Interviewer: The target is an MPN domain-containing protein from Candidatus Schekmanbacteria, possibly just one domain of it: MLEIPKKIFEEMIEHLRSEFPFEGCGVLAGKRNKVEKLIRLTNTKKSPTAYLADPFEQLNMLKEIEREQIEMLAIYHSHPNNEAYPSMEDIEKAFYNEQLYLIVSFLDKKNPVARIFSIVNREISEEKFKVF

The starting binder is a nanobody, numbered sequentially along its chain: QVQLQESGGGLVQAGGSLRLSCAKSGRGYSLLVMGWFRQAPGKEREFVAAITISDGTTNYADSVKGRFTILRDKGMNTAYLQMNSLEPEDTAVYYCAAVPKDWGRLKDVGFWGQGTQVTVSS

Folding the sequences together gives this model.
Amino acid sequence: MLEIPKKIFEEMIEHLRSEFPFEGCGVLAGKRNKVEKLIRLTNTKKSPTAYLADPFEQLNMLKEIEREQIEMLAIYHSHPNNEAYPSMEDIEKAFYNEQLYLIVSFLDKKNPVARIFSIVNREISEEKFKVF
Amino acid sequence: QVQLQESGGGLVQAGGSLRLSCAKSGRGYSLLVMGWFRQAPGKEREFVAAITISDGTTNYADSVKGRFTILRDKGMNTAYLQMNSLEPEDTAVYYCAAVPKDWGRLKDVGFWGQGTQVTVSS
Repeated sequence: MLEIPKKIFEEMIEHLRSEFPFEGCGVLAGKRNKVEKLIRLTNTKKSPTAYLADPFEQLNMLKEIEREQIEMLAIYHSHPNNEAYPSMEDIEKAFYNEQLYLIVSFLDKKNPVARIFSIVNREISEEKFKVF
Repeated sequence: QVQLQESGGGLVQAGGSLRLSCAKSGRGYSLLVMGWFRQAPGKEREFVAAITISDGTTNYADSVKGRFTILRDKGMNTAYLQMNSLEPEDTAVYYCAAVPKDWGRLKDVGFWGQGTQVTVSS
């Protein structure tokens, strides 16, 4: 079960809110199941229904992950106008290995909803996370 | 699984040239970017150059602009770093790096090669 510090969770929400009406994206990184860091990424698609993280920011993230000896624990993105559930595009991006996707819906802009999923062989399973 | 293998390092006199290669092997993700980082003794790993596989767009660190050129082959399985006008300060282990075209792999934000030594003598 992924554990997210309240401060990092709030920072993630603020980042995604600042990207509205476009999808925002980034990474939650840390050790084992405990998030220690939020890495904001730029969505190069500038789209309310799709995202593609900036490739040079991804290279810098690789360097940062290696330098700090941490792991990518979850990829997060927002759905400005849809529920917090993987879209067909989100499923298509999940090619080879298990990963955690944290999706934040702004259907209710004042009360965003965050849910976390794994996608394995195009099969969606909802997971749990804890804010502390 | 993707593996990156560097070659072409070695010893060269100041003012000389070397060409590094990085080959992607194994089955796995399509790559979005291939690039080079370097690490001199006692220093942090620093960015050198990168190329976007799909369109050939390049980025360079200021310290190598005009001297280094990054290239990719048409098969998008190999990137090259042409290093001209080498200086002793370019001495480092050079690491190839790559990131997947489609974001989304939990434990594989990207890939490092093993590194190749470049030594520039005065």

Where do they meet?

Designer: Mainly along the target's helical stretch from Pro55 to Lys63. The binder's CDR1 residue Val33 lies against Pro55 and Leu59, CDR2 covers Phe56, and framework residues Phe37 and Trp112 reach Lys63. In CDR3, Val99 meets Gln58 and Leu59, while Trp103 contacts Gln58, Met61 and Ile75. All structures and binding changes here are computed predictions, not measurements.

Interviewer: What happens with p.Gly104Asn + p.Val109Trp in the binder?

Designer: The pair is predicted to weaken binding greatly. In CDR3, Gly104 only grazes the target's Gln99, and Val109 rests against its Leu62. Both replacements add bulk, which may crowd the loop, but the variant has no reliable pose to show it.

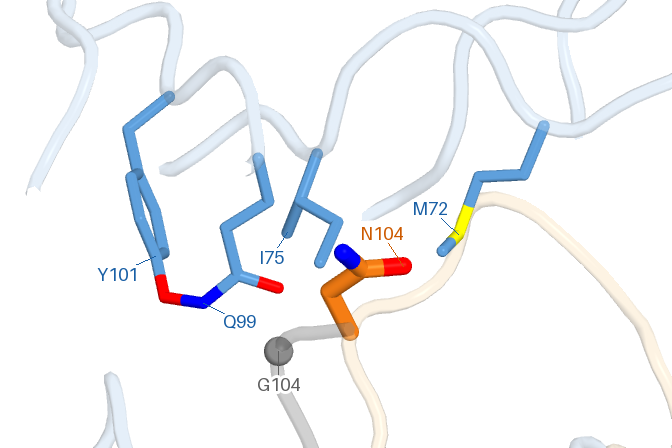
The p.Gly104Asn replacement, overlaid on the earlier pose near Met72, Ile75, Gln99 and Tyr101, with the old side chain gray, the new one orange and target residues blue. These views use one predicted model apiece and draw its polar contacts as dashes; some don't hold up in repeat predictions, and the text doesn't count them.

Interviewer: And p.Val99Trp?

Designer: It is computed to be strongly unfavorable. Valine fits against the target's Gln58 and Leu59, whereas tryptophan leaves the pose uncertain. The indole ring probably needs more room than the helix allows.

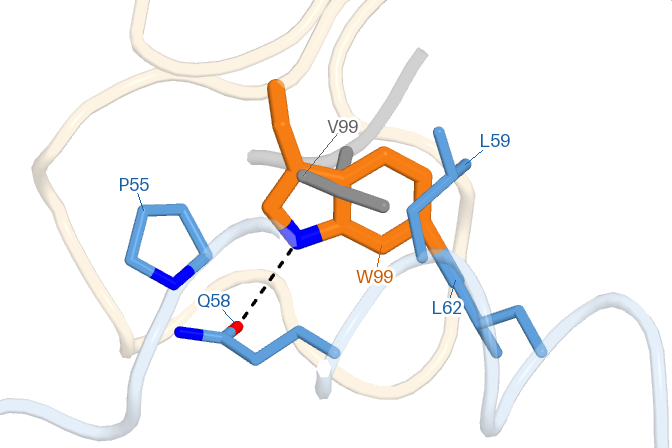
The p.Val99Trp replacement beside the target's Pro55, Gln58, Leu59 and Leu62.

Interviewer: How does p.Val33Pro + p.Pro100Ser fare?

Designer: Predicted binding weakens sharply, with no dependable pose. Val33 covers the target's Pro55 and Leu59, while Pro100 in CDR3 has no steady contact. Adding one proline and removing another could reshape both loops.

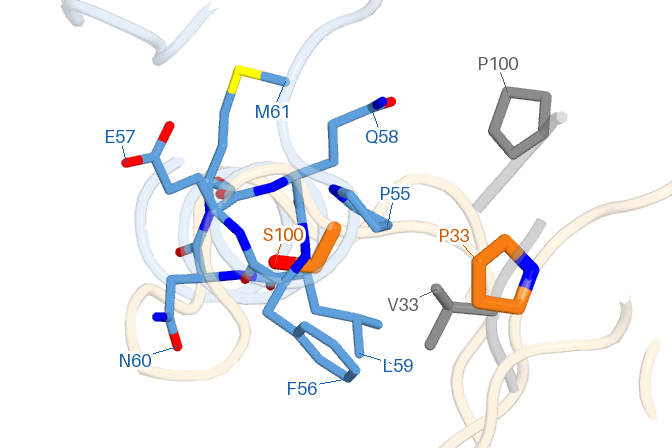
The p.Val33Pro + p.Pro100Ser variant, overlaid on the earlier pose along target residues Pro55 to Met61.

Interviewer: What about p.Asn59Phe?

Designer: Predicted binding is about unchanged, so the starting sequence remains the working design. This CDR2 asparagine touches the target's Phe56, but phenylalanine finds no steady partner. The pose shifts, the binder's Arg45 forms a salt bridge with Glu66, and its Arg105 hydrogen-bonds to the backbone of Glu92 and Lys93. Those gains may offset the loss.

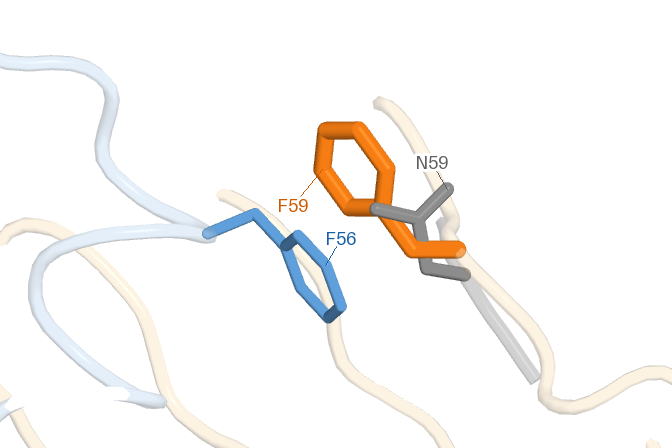
The p.Asn59Phe replacement near the target's Phe56.

Interviewer: And p.Asn59Trp + p.Trp103Val?

Designer: That combination is computed to be highly unfavorable, and its placement is uncertain. It puts a large ring where Asn59 meets the target's Phe56 and removes the one lying against Gln58, Met61 and Ile75. Valine may be too short to fill that space, though either replacement could be responsible.

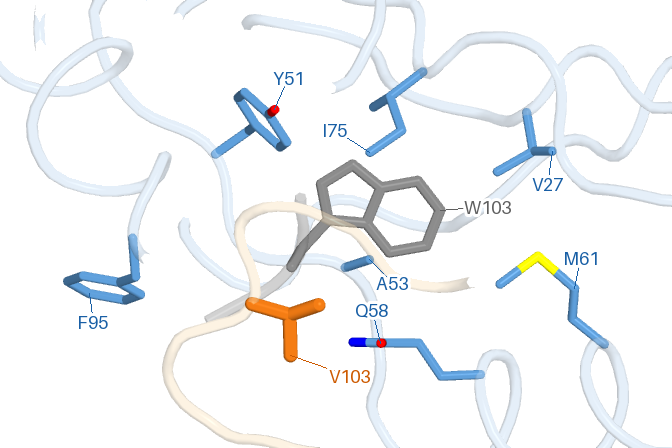
The p.Trp103Val replacement, overlaid on the earlier pose near the target's Gln58, Met61 and Ile75.

Interviewer: What does p.Tyr29Asn + p.Ala97Leu do?

Designer: It is predicted to weaken binding severely, and no trustworthy pose emerges. Tyr29 in CDR1 has no stable contact, and Ala97 at the base of CDR3 only brushes the target's Leu59. Such sparse contacts don't explain the result.

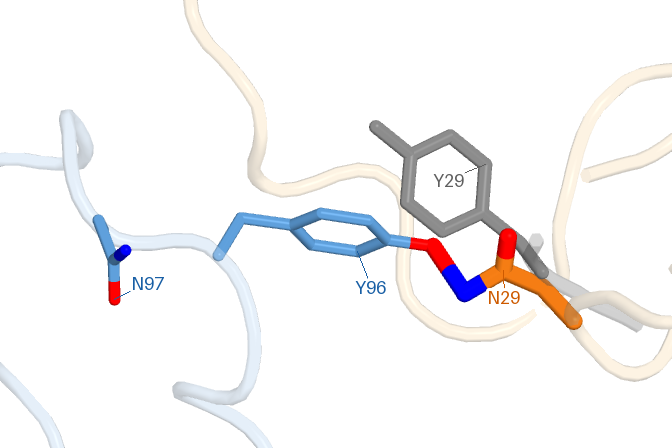
The p.Tyr29Asn replacement near the target's Tyr96 and Asn97.

Interviewer: How about p.Leu32Ile + p.Ala98Tyr?

Designer: The computed effect is unfavorable, though less drastically. Leu32 in CDR1 skims the target's Gln58, and Ala98 in CDR3 skims Leu59 and Leu62. Tyrosine might be too large there, but the pose is unresolved and the replacements can't be separated.

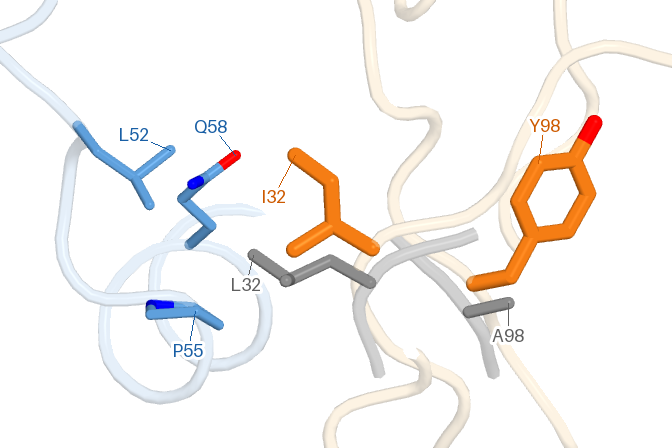
The p.Leu32Ile + p.Ala98Tyr replacements near the target's Leu52, Pro55 and Gln58.

Interviewer: And p.Leu106Phe?

Designer: It is computed to be roughly neutral and isn't kept. This CDR3 leucine grazes the target's Met72, and phenylalanine merely grazes Met72 and Gln99. The binder's Val109 gains contact with Ile65, but the ring itself seems to find little to cover.

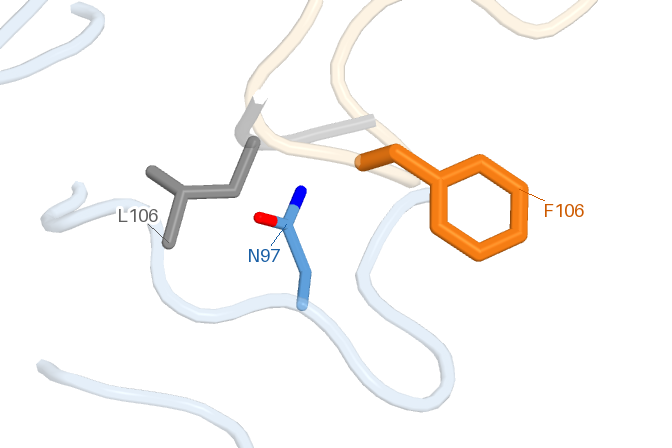
The p.Leu106Phe replacement near the target's Asn97, with the old binder overlaid on the new pose.

Interviewer: What comes of p.Tyr29Val + p.Trp103Phe?

Designer: The pair is predicted to strengthen binding greatly, and it becomes the working design. Position 29 has no steady contact either way. Phe103 gives up the target's Met61, keeps Gln58 and Ile75, and reaches Val27, Leu41, Tyr51 and Ala53. The smaller ring appears to settle into a largely hydrophobic pocket. The binder's Val33, Thr52 and Thr57 also gain contact with Phe56. The contacts point to Phe103, although this variant doesn't isolate it.

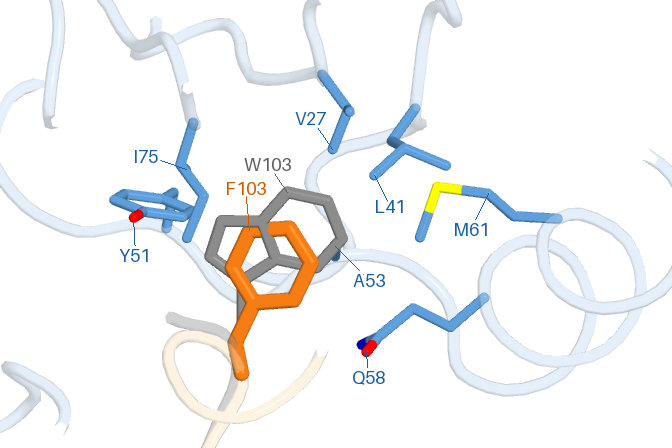
The p.Trp103Phe replacement among the target's Val27, Leu41, Tyr51, Ala53, Gln58, Met61 and Ile75.

Interviewer: On that background, what about p.Val33Pro + p.Leu106Val?

Designer: It is computed to be very unfavorable, with no credible pose. Val33 now spans the target's Pro55, Phe56 and Leu59, while Leu106 hardly reaches Met72. Proline restricts the backbone and lacks an amide hydrogen, so it may disturb this patch. Both variants carrying Pro33 lose predicted binding, but each has a second replacement.

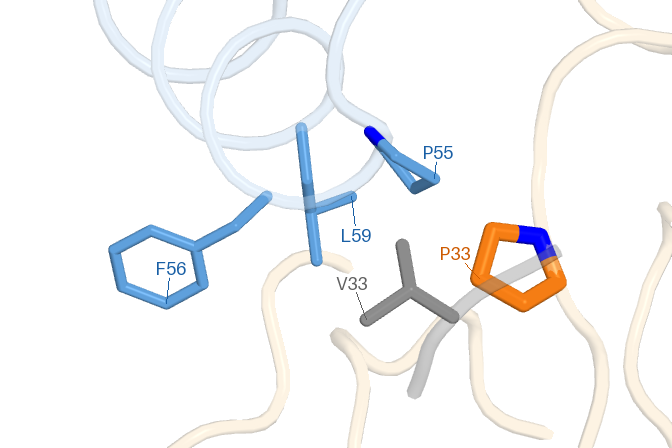
The p.Val33Pro replacement beside the target's Pro55, Phe56 and Leu59.

Interviewer: And p.Thr52Asn + p.Arg105Lys?

Designer: Together they are predicted to weaken binding substantially. Thr52 in CDR2 sits against the target's Pro55 and Phe56, and Arg105 in CDR3 lightly touches Phe95 and Tyr96. Asparagine lacks threonine's methyl group and may suit those nonpolar rings less well, though the pose is too uncertain to check.

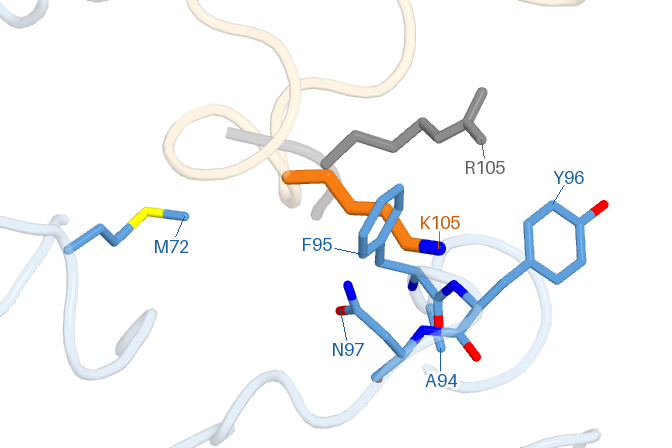
The p.Arg105Lys replacement, overlaid on the earlier pose near the target's Phe95, Tyr96 and Asn97.

Interviewer: How does p.Thr52Ala + p.Gly104Leu turn out?

Designer: Strongly unfavorable, as computed. Ala52 keeps the target's Pro55 but loses Phe56. Gly104 lies loosely by Ile75, Lys93, Gln99 and Tyr101, whereas leucine just brushes Glu98. The pose shifts, and the binder's Phe47 picks up Phe56, but Val33 and Ala50 lose it, and Leu32 loses Pro55. Either a shortened side chain at 52 or crowding at 104 could loosen the fit.

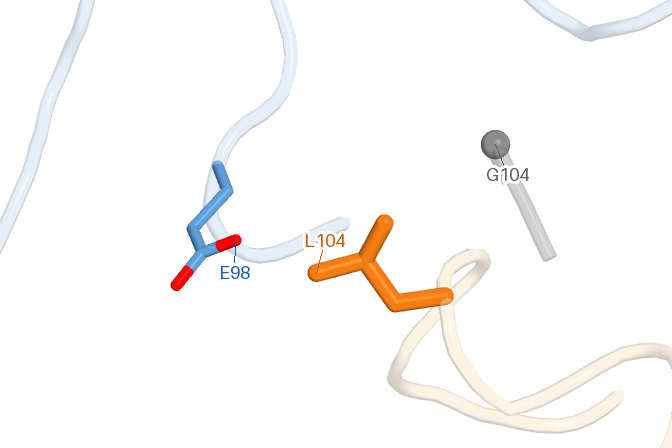
The p.Gly104Leu replacement near the target's Glu98, with the old binder overlaid on the new pose.

Interviewer: What about p.Arg105Ser?

Designer: This is predicted to strengthen binding, and it joins the working design. Arginine makes only glancing contact with the target's Phe95 and Tyr96, and serine does the same, adding Asn97. That hardly explains the gain. Perhaps a small, uncharged side chain is easier to accommodate than a long, charged one.

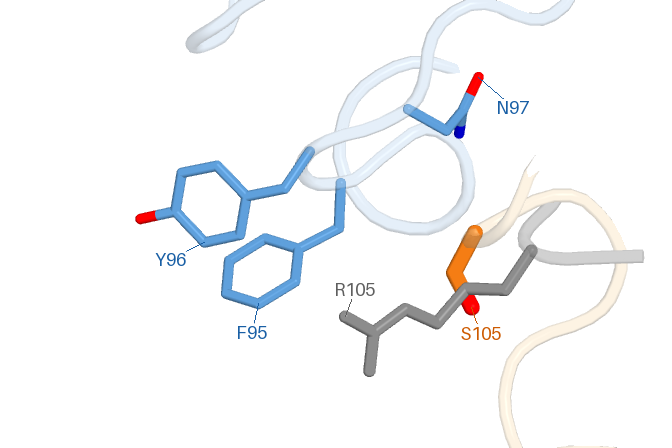
The p.Arg105Ser replacement beside the target's Phe95, Tyr96 and Asn97.

Interviewer: And p.Val29Tyr + p.Asp102His?

Designer: The pair is computed to be favorable, and both carry forward. Neither Val29 nor Asp102 has a steady contact in the preceding design. The restored Tyr29 now lies against the target's Tyr96, and His102 in CDR3 against Phe95, so ring-to-ring contact may help at either position. The binder's Gly104 also gains a backbone hydrogen bond to Gln99, while its Lys107 contacts Glu71 and forms a hydrogen bond with Met72, backbone to backbone.

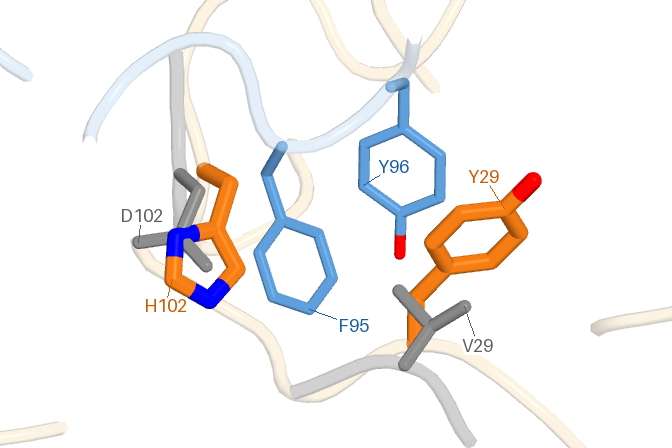
The p.Val29Tyr + p.Asp102His replacements beside the target's Phe95 and Tyr96.

Interviewer: What does p.Gly35Leu + p.Phe111Pro do?

Designer: Predicted binding is far weaker, and the pose is undetermined. Gly35 in CDR1 and Phe111 in CDR3 only skim the target's Leu59 and Leu62, respectively. Added bulk or a constrained backbone might distort the binder's own surface.

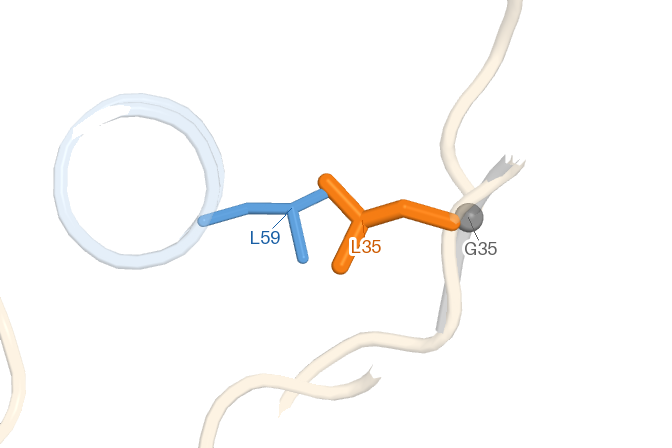
The p.Gly35Leu replacement, overlaid on the earlier pose near the target's Leu59.

Interviewer: How about p.Phe103Gln + p.Lys107Asn?

Designer: It is predicted to weaken binding greatly. Gln103 loses the hydrophobic pocket, keeping only faint contact with the target's Gln58 and Ile75. Asn107 loses both Glu71 and the backbone bond to Met72. The binder's His102, Ser105 and Val109 also let go of Phe95, Tyr96 and Met61, respectively. A polar amide probably suits the pocket poorly, but either replacement may unseat CDR3.

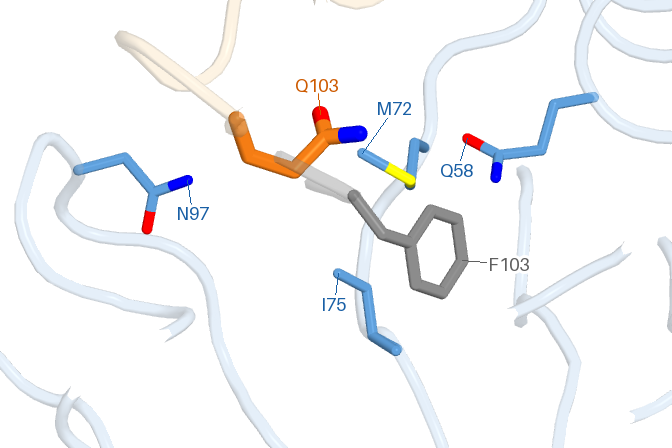
The p.Phe103Gln replacement near the target's Gln58, Met72, Ile75 and Asn97, with the old binder overlaid on the new pose.

Interviewer: And p.Val99Leu?

Designer: It is computed to be highly unfavorable. Leucine keeps the target's Gln58 and Leu59 and adds Leu62. The binder's Arg45 gains a salt bridge to Glu66, and Leu106 reaches Glu98. However, Phe103 slips away from Leu41, Tyr51 and Ala53 and meets Met72. The longer side chain seems to lever that ring out of its pocket, a loss the new contacts apparently can't offset.

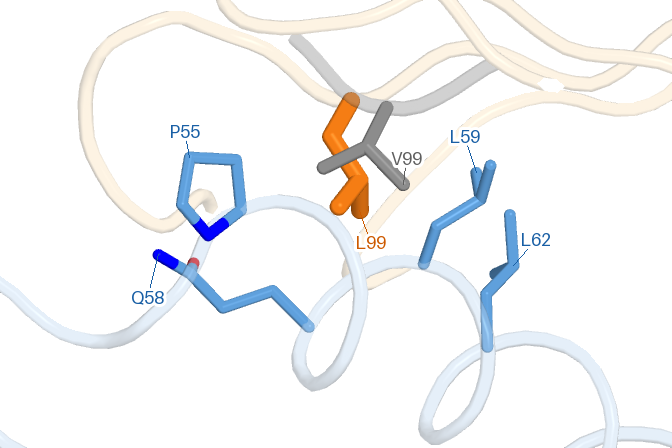
The p.Val99Leu replacement beside the target's Pro55, Gln58, Leu59 and Leu62.

Interviewer: Which design comes out best overall?

Designer: The one carrying p.Asp102His + p.Trp103Phe + p.Arg105Ser, with position 29 back to tyrosine. It is predicted to bind far more strongly than the start, with a confidently modelled interface: QVQLQESGGGLVQAGGSLRLSCAKSGRGYSLLVMGWFRQAPGKEREFVAAITISDGTTNYADSVKGRFTILRDKGMNTAYLQMNSLEPEDTAVYYCAAVPKHFGSLKDVGFWGQGTQVTVSS

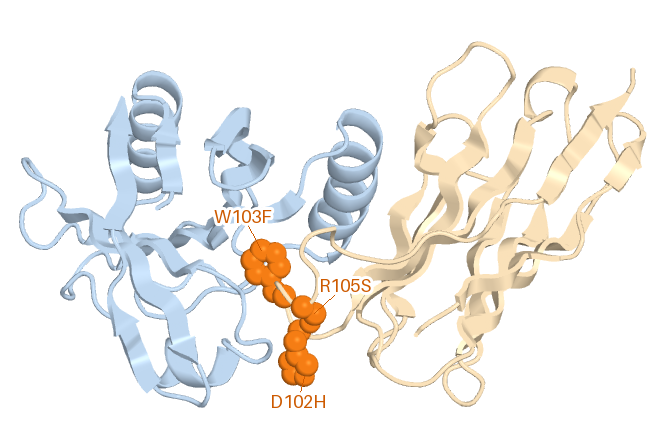
The final complex, with the target pale blue, the binder pale orange and side chains that differ from the start as orange spheres.

Interviewer: So what does this target want from a binder?

Designer: The predictions favor phenylalanine at binder position 103, in the pocket formed by the target's Val27, Leu41, Tyr51, Ala53, Gln58 and Ile75. They favor compact side chains along the helix, with Val99 against Gln58 and Leu59, and Val33 and Thr52 over Pro55 and Phe56. Val109 and the framework's Phe37 and Trp112 cover the rest of that helix.

At the target's Phe95 and Tyr96, they favor the rings of His102 and Tyr29 alongside a small Ser105. The binder's Gly104 and Lys107 supply backbone hydrogen bonds to Gln99 and Met72.

The clearest thing to avoid is enlarging Val99, since both leucine and tryptophan are computed to be very unfavorable. Proline at 33, asparagine or alanine at 52, valine or glutamine at 103, and added bulk at 104 also look risky, though that evidence comes only from paired replacements.